The target is an iron chaperone from Lactobacillaceae, whose residues are written without a prefix: MKKNIEINNYINNLEEVSDQELAKHVRKIFFDNLPDDCEEKISYQMPGYYLNGPVIYFAIAAKHVGIYPTPAGVEAAVDQGLLDGYKYSKGAIQIPKNDPQFDSLIVKIIKLRVAQKIEE

The starting design was an antibody Fv, with heavy (H:) and light (L:) chains each numbered sequentially: VH: QVQLVQSGAEVKKPGASVKVSCKASGYTFTRLYIHWVRQAPGQGLEWMGTIVVYVELTNYAQKFQGRVSMTRDTSTSTVYMELSSLRYEDTAVYYCARRTYYLSKSKNRLSLTVMIYWGQGTLVTVSS VL: QSVLTQPASVSGSPGQSITISCTGTSSDIGYRNYVSWYQQHPGKAPKLMIYESSKRSSGVSSRFSGSKSGNTASLTISGLQAEDEADYYCFSRLTARLRVFGGGTKLTVL

Co-folded model of the target and the binder:
């Protein structure tokens, strides 16, 4: 997957250095777990990942990372019980920055969403 | 098209373990979402758990927590269900059943309750 | 007490319509729970008939229809035929670890 300079600009515009490092970390998780033919680009003013349509997005907020795997991705995560104890809505998941399962939860959400896209 | 072929009948003693296999033939094994369901003689269907093969992510019914393990082997396109500490009431026919992510025609919507392809069943008898 | 309640048996004559109910508690067949229906003939694996409460599985006769209202799902079989004689199960997901079949309904064709 080719890295897009627009996401570099998004990261560099985050106010806190700790948030810049967190965004780099999340971007690496996305890079390592998304198909190589995904397109990385800014959409809705946040990092987005596309493979014949939207796959997943992330954004850094004050106290959490927002993960946006589309409504279908949220439903898959709910179906598997991954979101018990987390705040979420139709298309959005909030993962606290200090969550003890931060990396593993994001990886599982990505993999579930990728499984959906491969079936399409 | 896709077929699920299960291992043969087994007779086990109380306290033993059983490992039932479910081999997928056709294509796209890593896309499989497998349920395990059992049926005791003369009884209704009982859901045991699921495995999402791509992620190897499992969810087990509370009744079986600590006694059941669901795994997969991608090299042989096979899912396994292992039930330990067997009791007489575990005598049942055990089924694997497959779901797809896209059975629903609705965009961005996942069907959550669908088991479209079923294995032939595996009778496990627990007796002394 | 079953989480999903079905009548133990239902009967009808050839050509009639019958309905099998599946009733949850106040939250069991709610907003996010889809219901599916399975037919099982003796000695055979279950067969998916209805998914997402009202959609027919591929190859299923249009005589089979499903609906859901509140906490009750219904399977209706019109133009009843001898081969419809079987056990019928509703199934719903309540949580990731609580997926439940109803107790089953034996349909007899008289």
């Amino acid at each position: 997957m080719k890295k897009n300079i627009e996401i570099n600009n998004y990261i560099n515009n985050l106010e806190e250095v700790s948030d810049q490092e967190l965004a780099k970390h999340v971007r690496k998780i996305f890079f390592d777990n998304l198909p190589d033919d995904c397109e990385e680009k800014i959409s809705y003013q946040m990092p987005g990942y596309y493979l014949n349509g939207p796959v997943i997005y992330f954004a850094i907020a004050a106290k959490h990372v927002g993960i946006y795997p589309t409504p279908a991705g949220v439903e898959a995560a709910v179906d598997q019980g991954l979101l018990d104890g987390y705040k979420y809505s139709k298309g959005a998941i909030q993962i606290p920055k200090n969550d003890p399962q931060f990396d593993s939860l994001i990886v599982k959400i990505i993999k579930l969403r990728v499984a959906q896209k491969i079936e399409e | 098209q896709v077929q699920l072929v299960q291992s043969g009948a087994e007779v086990k003693k109380p306290g033993a373990s059983v490992k039932v296999s479910c081999k997928a033939s056709g294509y796209t094994f890593t896309r499989l979402y497998i349920h395990w369901v059992r049926q005791a003689p003369g009884q209704g269907l009982e859901w045991m758990g699921t495995i999402v093969v791509y992620v190897e992510l499992t969810n087990y019914a509370q009744k079986f927590q600590g006694r059941v393990s669901m795994t997969r082997d991608t090299s042989t396109s096979t899912v396994y269900m292992e039930l330990s500490s067997l009791r007489y009431e575990d005598t049942a026919v055990y089924y694997c059943a497959r779901r797809t992510y896209y059975l629903s025609k609705s965009k961005n919507r996942l069907s959550l309750t669908v088991m479209i392809y079923w294995g032939q069943g595996t009778l496990v008898t627990v007796s002394s | 007490q079953s989480v999903l309640t079905q009548p133990a048996s239902v009967s009808g004559s050839p050509g009639q319509s019958i309905t099998i109910s599946c009733t949850g508690t106040s939250s069991d067949i709610g907003y996010r729970n889809y219901v599916s229906w399975y037919q099982q003939h003796p000695g055979k694996a279950p067969k998916l008939m209805i998914y997402e409460s009202s959609k027919r599985s591929s190859g299923v006769s249009s005589r089979f229809s499903g609906s859901k209202s509140g906490n009750t799902a219904s399977l209706t079989i019109s133009g009843l035929q001898a081969e419809d004689e079987a056990d019928y199960y509703c199934f719903s997901r309540l949580t990731a670890r609580l997926r439940v079949f109803g107790g089953g309904t034996k349909l007899t064709v008289l």

All structures and binding outcomes here are computed predictions, not experimental measurements.

## Variant 1

H:Arg31Val + H:Leu57Tyr + H:Tyr102Thr sharply reduced predicted binding. In the starting design, H:Arg31 of CDR-H1 hydrogen-bonded to the Ile118 backbone, H:Leu57 of CDR-H2 rested against Gln80 and Leu82, and H:Tyr102 of CDR-H3 lay along Glu119 and Glu120. The variant could not be placed reliably on the target, and no single mutation could be blamed.

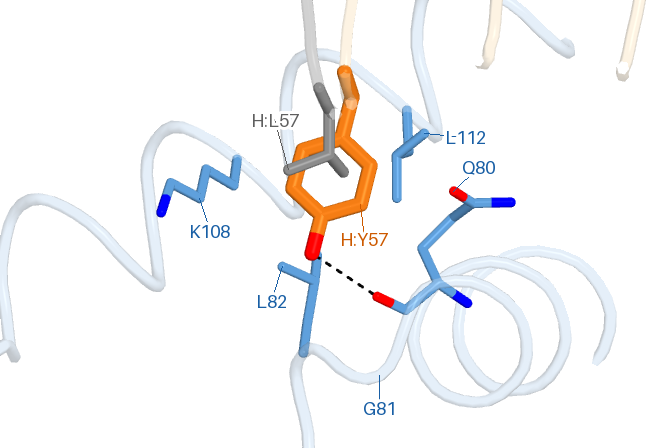
H:Leu57Tyr near Gln80 and Leu82, with the old side chain gray, the new one orange and target residues blue. Throughout, dashed lines are the polar contacts of just the one model drawn; the description keeps to bonds found in a majority of the models.

## Variant 2

With H:Tyr102Lys + L:Ala96Pro, predicted binding was much weaker. Lysine might have complemented Glu119 and Glu120, but it gave up the ring that lay against them. Proline constrained CDR-L3 where L:Ala96 met Gln80. No trustworthy pose emerged to separate these effects.

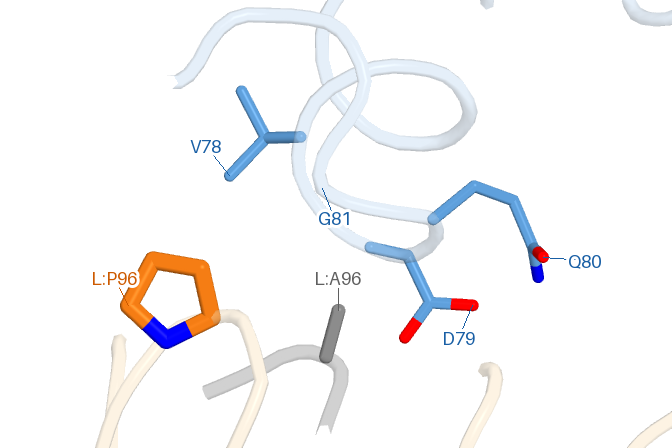
L:Ala96Pro near Asp79 and Gln80, laid onto the earlier design's pose.

## Variant 3

H:Tyr33Asp + H:Asn59Phe + H:Asn108Trp was predicted to diminish binding greatly, leaving the pose uncertain. H:Tyr33 had hydrogen-bonded to Asp79 and Gln80, and H:Asn59 to Gln80. Aspartate may have repelled Asp79, while phenylalanine offered no polar group. The bulky tryptophan replaced a CDR-H3 residue that had only grazed Pro71 and Ala72.

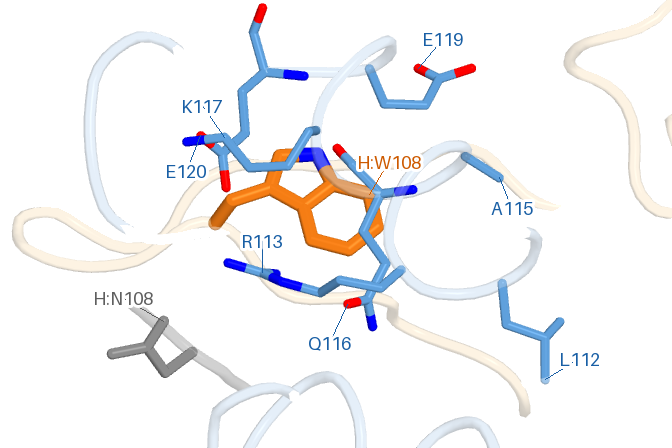
H:Asn108Trp with Arg113, Gln116 and Glu120, laid onto the earlier design's pose.

## Variant 4

Predicted binding fell steeply with H:Val55Ser + H:Leu112Val + L:Arg93Pro, and no dependable complex was modelled. The heavy-chain mutations shrank side chains that had touched Lys111 and Asp79, respectively. L:Arg93 had formed a salt bridge with Asp79 and hydrogen bonds to the backbone of Val78 and Asp79, which proline could not supply.

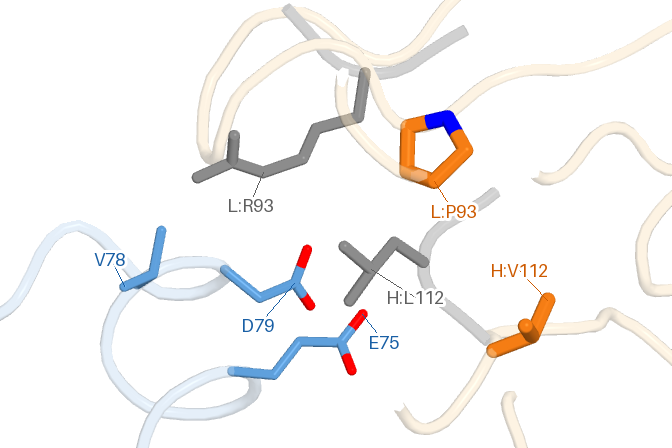
L:Arg93Pro and H:Leu112Val near Glu75, Val78 and Asp79.

## Variant 5

H:Arg31Lys + H:Tyr54Gln + L:Arg93Ile gave far weaker predicted binding. Lysine kept the charge near Ile118, but glutamine removed the ring covering Lys111, Val114 and Ala115, and isoleucine could not pair with Asp79. Either loss may have mattered, though the pose was too doubtful to tell.

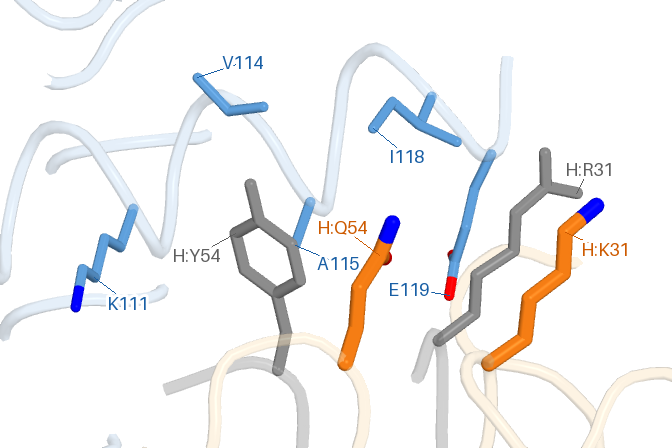
H:Tyr54Gln and H:Arg31Lys near Lys111, Val114, Ala115 and Ile118.

## Variant 6

H:Leu57Arg + H:Tyr102Ser strongly reduced predicted binding, and the variant found no convincing position on the target. A charge replaced the nonpolar contact with Gln80 and Leu82, and a short serine replaced the ring beside Glu119 and Glu120. Both changes plausibly cost close packing.

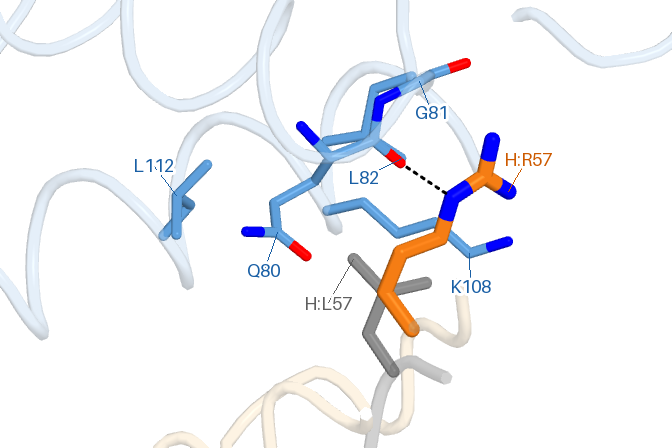
H:Leu57Arg near Gln80, Leu82 and Lys108.

## Variant 7

For H:Arg31Trp + H:Asn59Leu, predicted binding was weaker. Tryptophan brought a rigid bulk to the site by Ile118 and Glu119, and leucine could not reproduce the hydrogen bonds from H:Asn59 to Gln80. With the pose unresolved, crowding and lost polar contacts both remained possible causes.

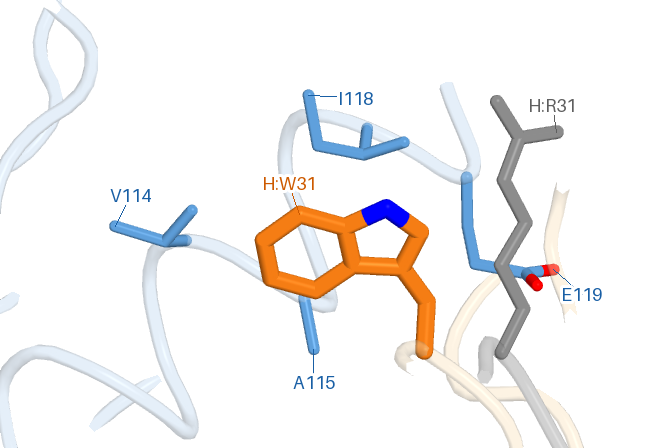
H:Arg31Trp near Ala115, Ile118 and Glu119.

## Variant 8

H:Arg31Gly improved predicted binding and became the incumbent. Glycine lost the hydrogen bond to the Ile118 backbone and merely brushed Ala115, Ile118 and Glu119. Elsewhere, however, H:Tyr54 reached Ile118, the H:Tyr101 backbone hydrogen-bonded to Glu119, and L:Arg32 formed a salt bridge with Glu75. Removing the side chain may have let the neighboring loops settle closer, an option that valine, lysine and tryptophan might not have offered.

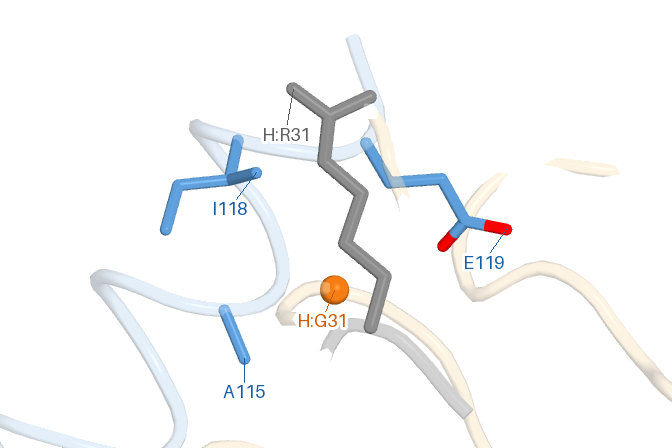
H:Arg31Gly beside Ala115, Ile118 and Glu119.

## Variant 9

H:Tyr33Phe + L:Arg99Phe was predicted to diminish binding severely relative to the new incumbent, and no clear pose was found. Both mutations withdrew polar partners from Asp79: the H:Tyr33 hydroxyl, which also bonded to Gln80, and the salt-bridging L:Arg99 of CDR-L3. The acid may have been left poorly satisfied.

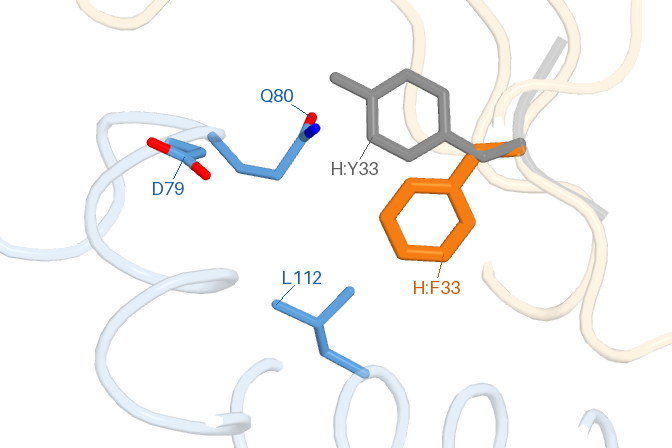
H:Tyr33Phe near Asp79 and Gln80.

## Variant 10

L:Arg99Phe alone greatly reduced predicted binding, with no reliable placement of the antibody. This mutation was therefore enough to account for the previous result. Arginine had both paired with the charge of Asp79 and hydrogen-bonded to its backbone, and a phenyl ring could do neither.

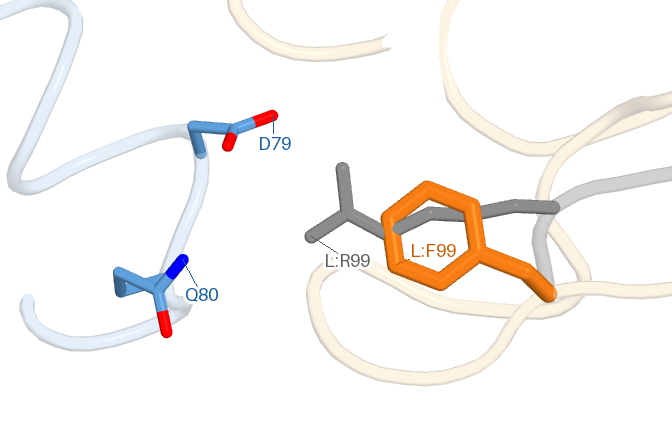
L:Arg99Phe near Asp79 and Gln80.

## Variant 11

With L:Ala96Pro by itself, predicted binding was much weaker and the pose indeterminate. Alanine had made only a modest contact with Gln80, but it sat in the loop carrying L:Arg93 and L:Arg99. Proline restricts backbone angles and lacks an amide hydrogen, so it may have distorted how that loop presented its arginines to Asp79.

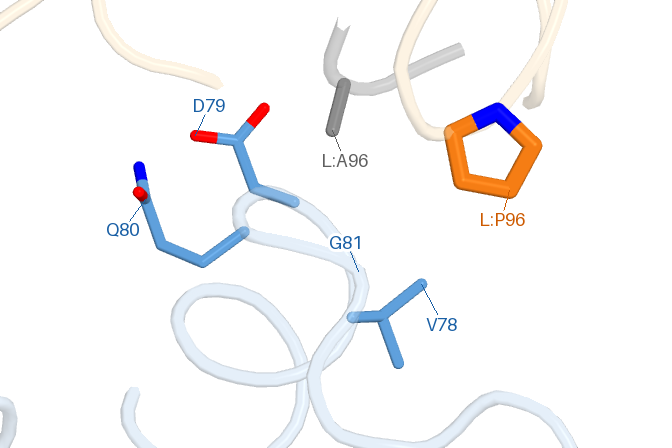
L:Ala96Pro near Val78, Asp79 and Gln80, laid onto the earlier design's pose.

## Variant 12

H:Leu32Ser left predicted binding essentially unchanged, and the incumbent stayed. Neither leucine nor serine at this CDR-H1 position made consistent contact with the target, which probably explains why a smaller, polar side chain was tolerated.

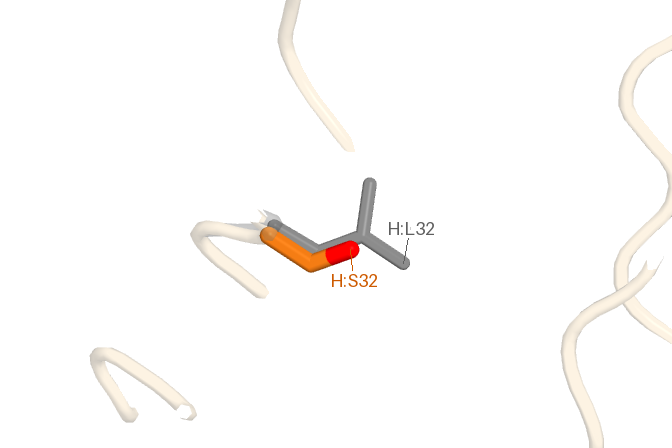
H:Leu32Ser, with no target residue close enough to be drawn.

## Variant 13

H:Thr30Ala + H:Leu32Ser was predicted to boost binding, and both mutations entered the incumbent. Like the threonine before it, H:Ala30 only skimmed Ile118, and H:Ser32 stayed out of contact, but H:Thr28 now leaned against Ile118. Since serine alone had been neutral, the gain pointed to alanine, at least in its company. A subtle shift of CDR-H1 was a plausible cause.

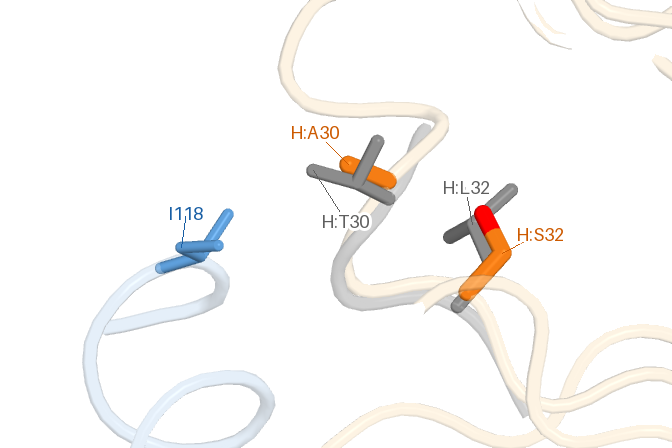
H:Thr30Ala and H:Leu32Ser, shown with Ile118.

## Variant 14

L:Ala96Pro + L:Arg97Gly produced far weaker predicted binding and no credible pose. L:Arg97 had had no persistent target contact, whereas L:Ala96 had touched Gln80. Any flexibility that glycine added evidently did not compensate for the neighboring proline.

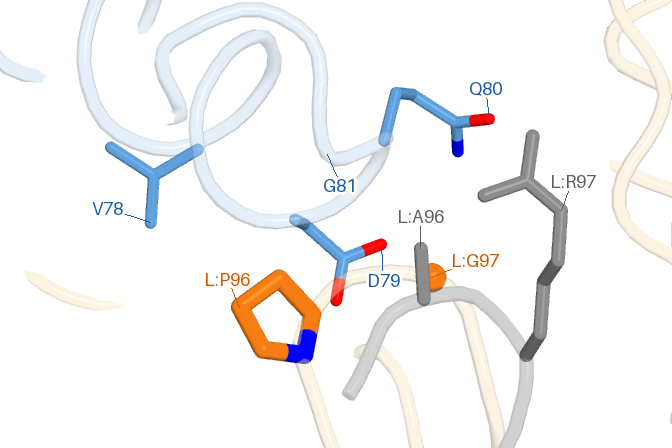
L:Ala96Pro and L:Arg97Gly near Asp79, Gln80 and Gly81.

## Variant 15

Predicted binding was markedly reduced by H:Tyr33Phe + H:Leu103Arg + L:Arg97Gly. Without the hydroxyl, H:Phe33 lost the hydrogen bonds to Asp79 and Gln80 and hardly met either. L:Gly97 made only glancing contact there, L:Arg93 lost its bond to the Asp79 backbone, and L:Ala96 left Gln80. H:Tyr101 also parted from Gln116.

H:Arg103 newly reached Glu120, and H:Arg109 formed a salt bridge with Glu75. These peripheral gains apparently could not offset the looser hold on Asp79 and Gln80, although no mutation was isolated as the cause.

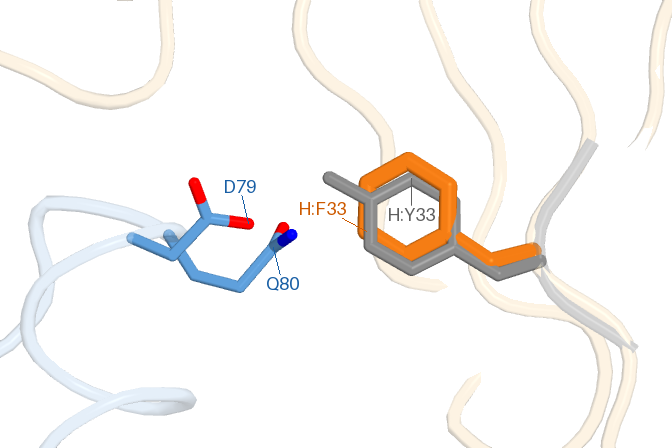
H:Tyr33Phe beside Asp79 and Gln80.

## Variant 16

H:Thr100Gly + H:Tyr101Phe + H:Leu112Phe gave stronger predicted binding, and this CDR-H3 variant became the incumbent. H:Leu112 had by then kept only a faint contact with Glu75, whereas phenylalanine nestled against Val78 and Asp79. H:Tyr102 also gained contact with Ala72.

There were losses too. H:Gly100 gave up threonine's hydrogen bond to Glu119. H:Phe101 still lay against Glu119 but lost the backbone bond to it and the contact with Gln116, and H:Arg99 lost its salt bridge with Asp79. Better packing may have outweighed these costs, but the credit belonged to the set as a whole.

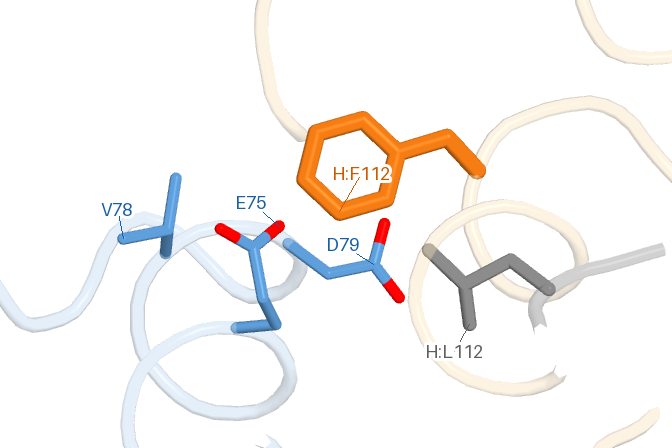
H:Leu112Phe near Glu75, Val78 and Asp79, with the old binder laid onto the new pose.

## Variant 17

L:Arg99Phe, made on this incumbent, again greatly reduced predicted binding and left the pose unsettled. The remodelled CDR-H3 apparently could not make up for losing this arginine's salt bridge and backbone hydrogen bond to Asp79.

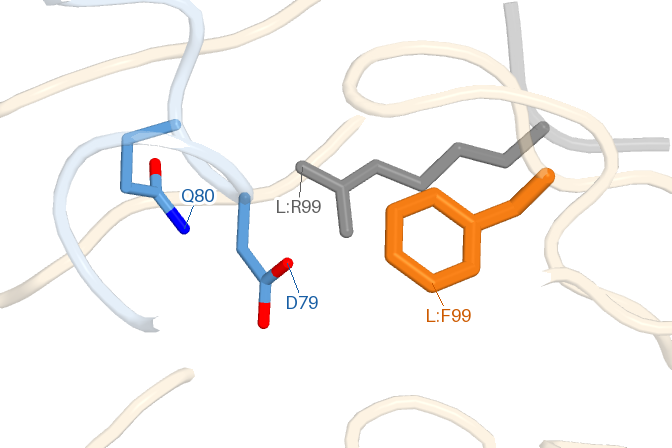
L:Arg99Phe near Asp79 and Gln80.

## What the predictions favor

The best design was variant 16, carrying H:Thr30Ala + H:Arg31Gly + H:Leu32Ser + H:Thr100Gly + H:Tyr101Phe + H:Leu112Phe. Its predicted binding was much stronger than the starting design's, and its interface was modelled with confidence.

Its sequence was: VH: QVQLVQSGAEVKKPGASVKVSCKASGYTFAGSYIHWVRQAPGQGLEWMGTIVVYVELTNYAQKFQGRVSMTRDTSTSTVYMELSSLRYEDTAVYYCARRGFYLSKSKNRLSFTVMIYWGQGTLVTVSS VL: QSVLTQPASVSGSPGQSITISCTGTSSDIGYRNYVSWYQQHPGKAPKLMIYESSKRSSGVSSRFSGSKSGNTASLTISGLQAEDEADYYCFSRLTARLRVFGGGTKLTVL

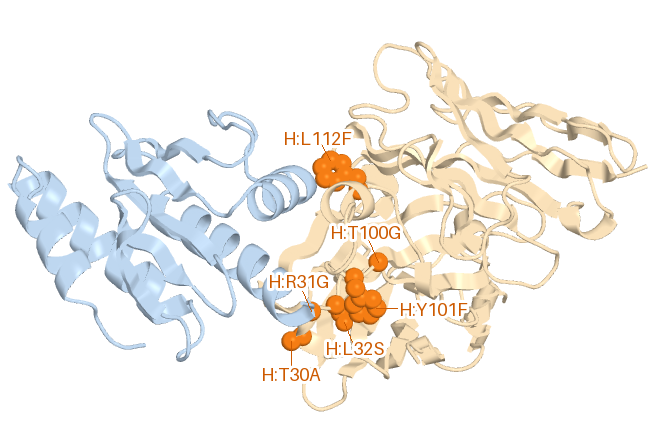
The final complex, with the target pale blue, the binder pale orange and side chains that differ from the start as orange spheres.

The predictions favor a polar network around Asp79 and Gln80. L:Arg99 had the clearest support, making both a salt bridge and a backbone hydrogen bond to Asp79. L:Arg93 bonded to the backbone of Val78 and Asp79, H:Tyr33 to Asp79 and Gln80, and H:Asn59 to Gln80, though these three were only mutated in combination.

Around that network, the predictions favor aromatic and nonpolar side chains. H:Phe112 covered Val78 and Asp79, and H:Leu57 met Gln80 and Leu82. H:Val52, H:Tyr54 and H:Val55 lined the target helix from Lys111 to Ile118, while H:Phe101 and H:Tyr102 lay against Glu119. At the edges, L:Arg32 paired with Glu75 and H:Arg98 with Glu119. Small residues suited H:30 and H:31 near Ile118, even at the price of a hydrogen bond.

The changes to avoid are proline at L:96, loss of the L:Arg99 side chain's polar contacts and, less certainly, removal of the other hydrogen bonds to Asp79 and Gln80 or of the rings at H:54 and H:102.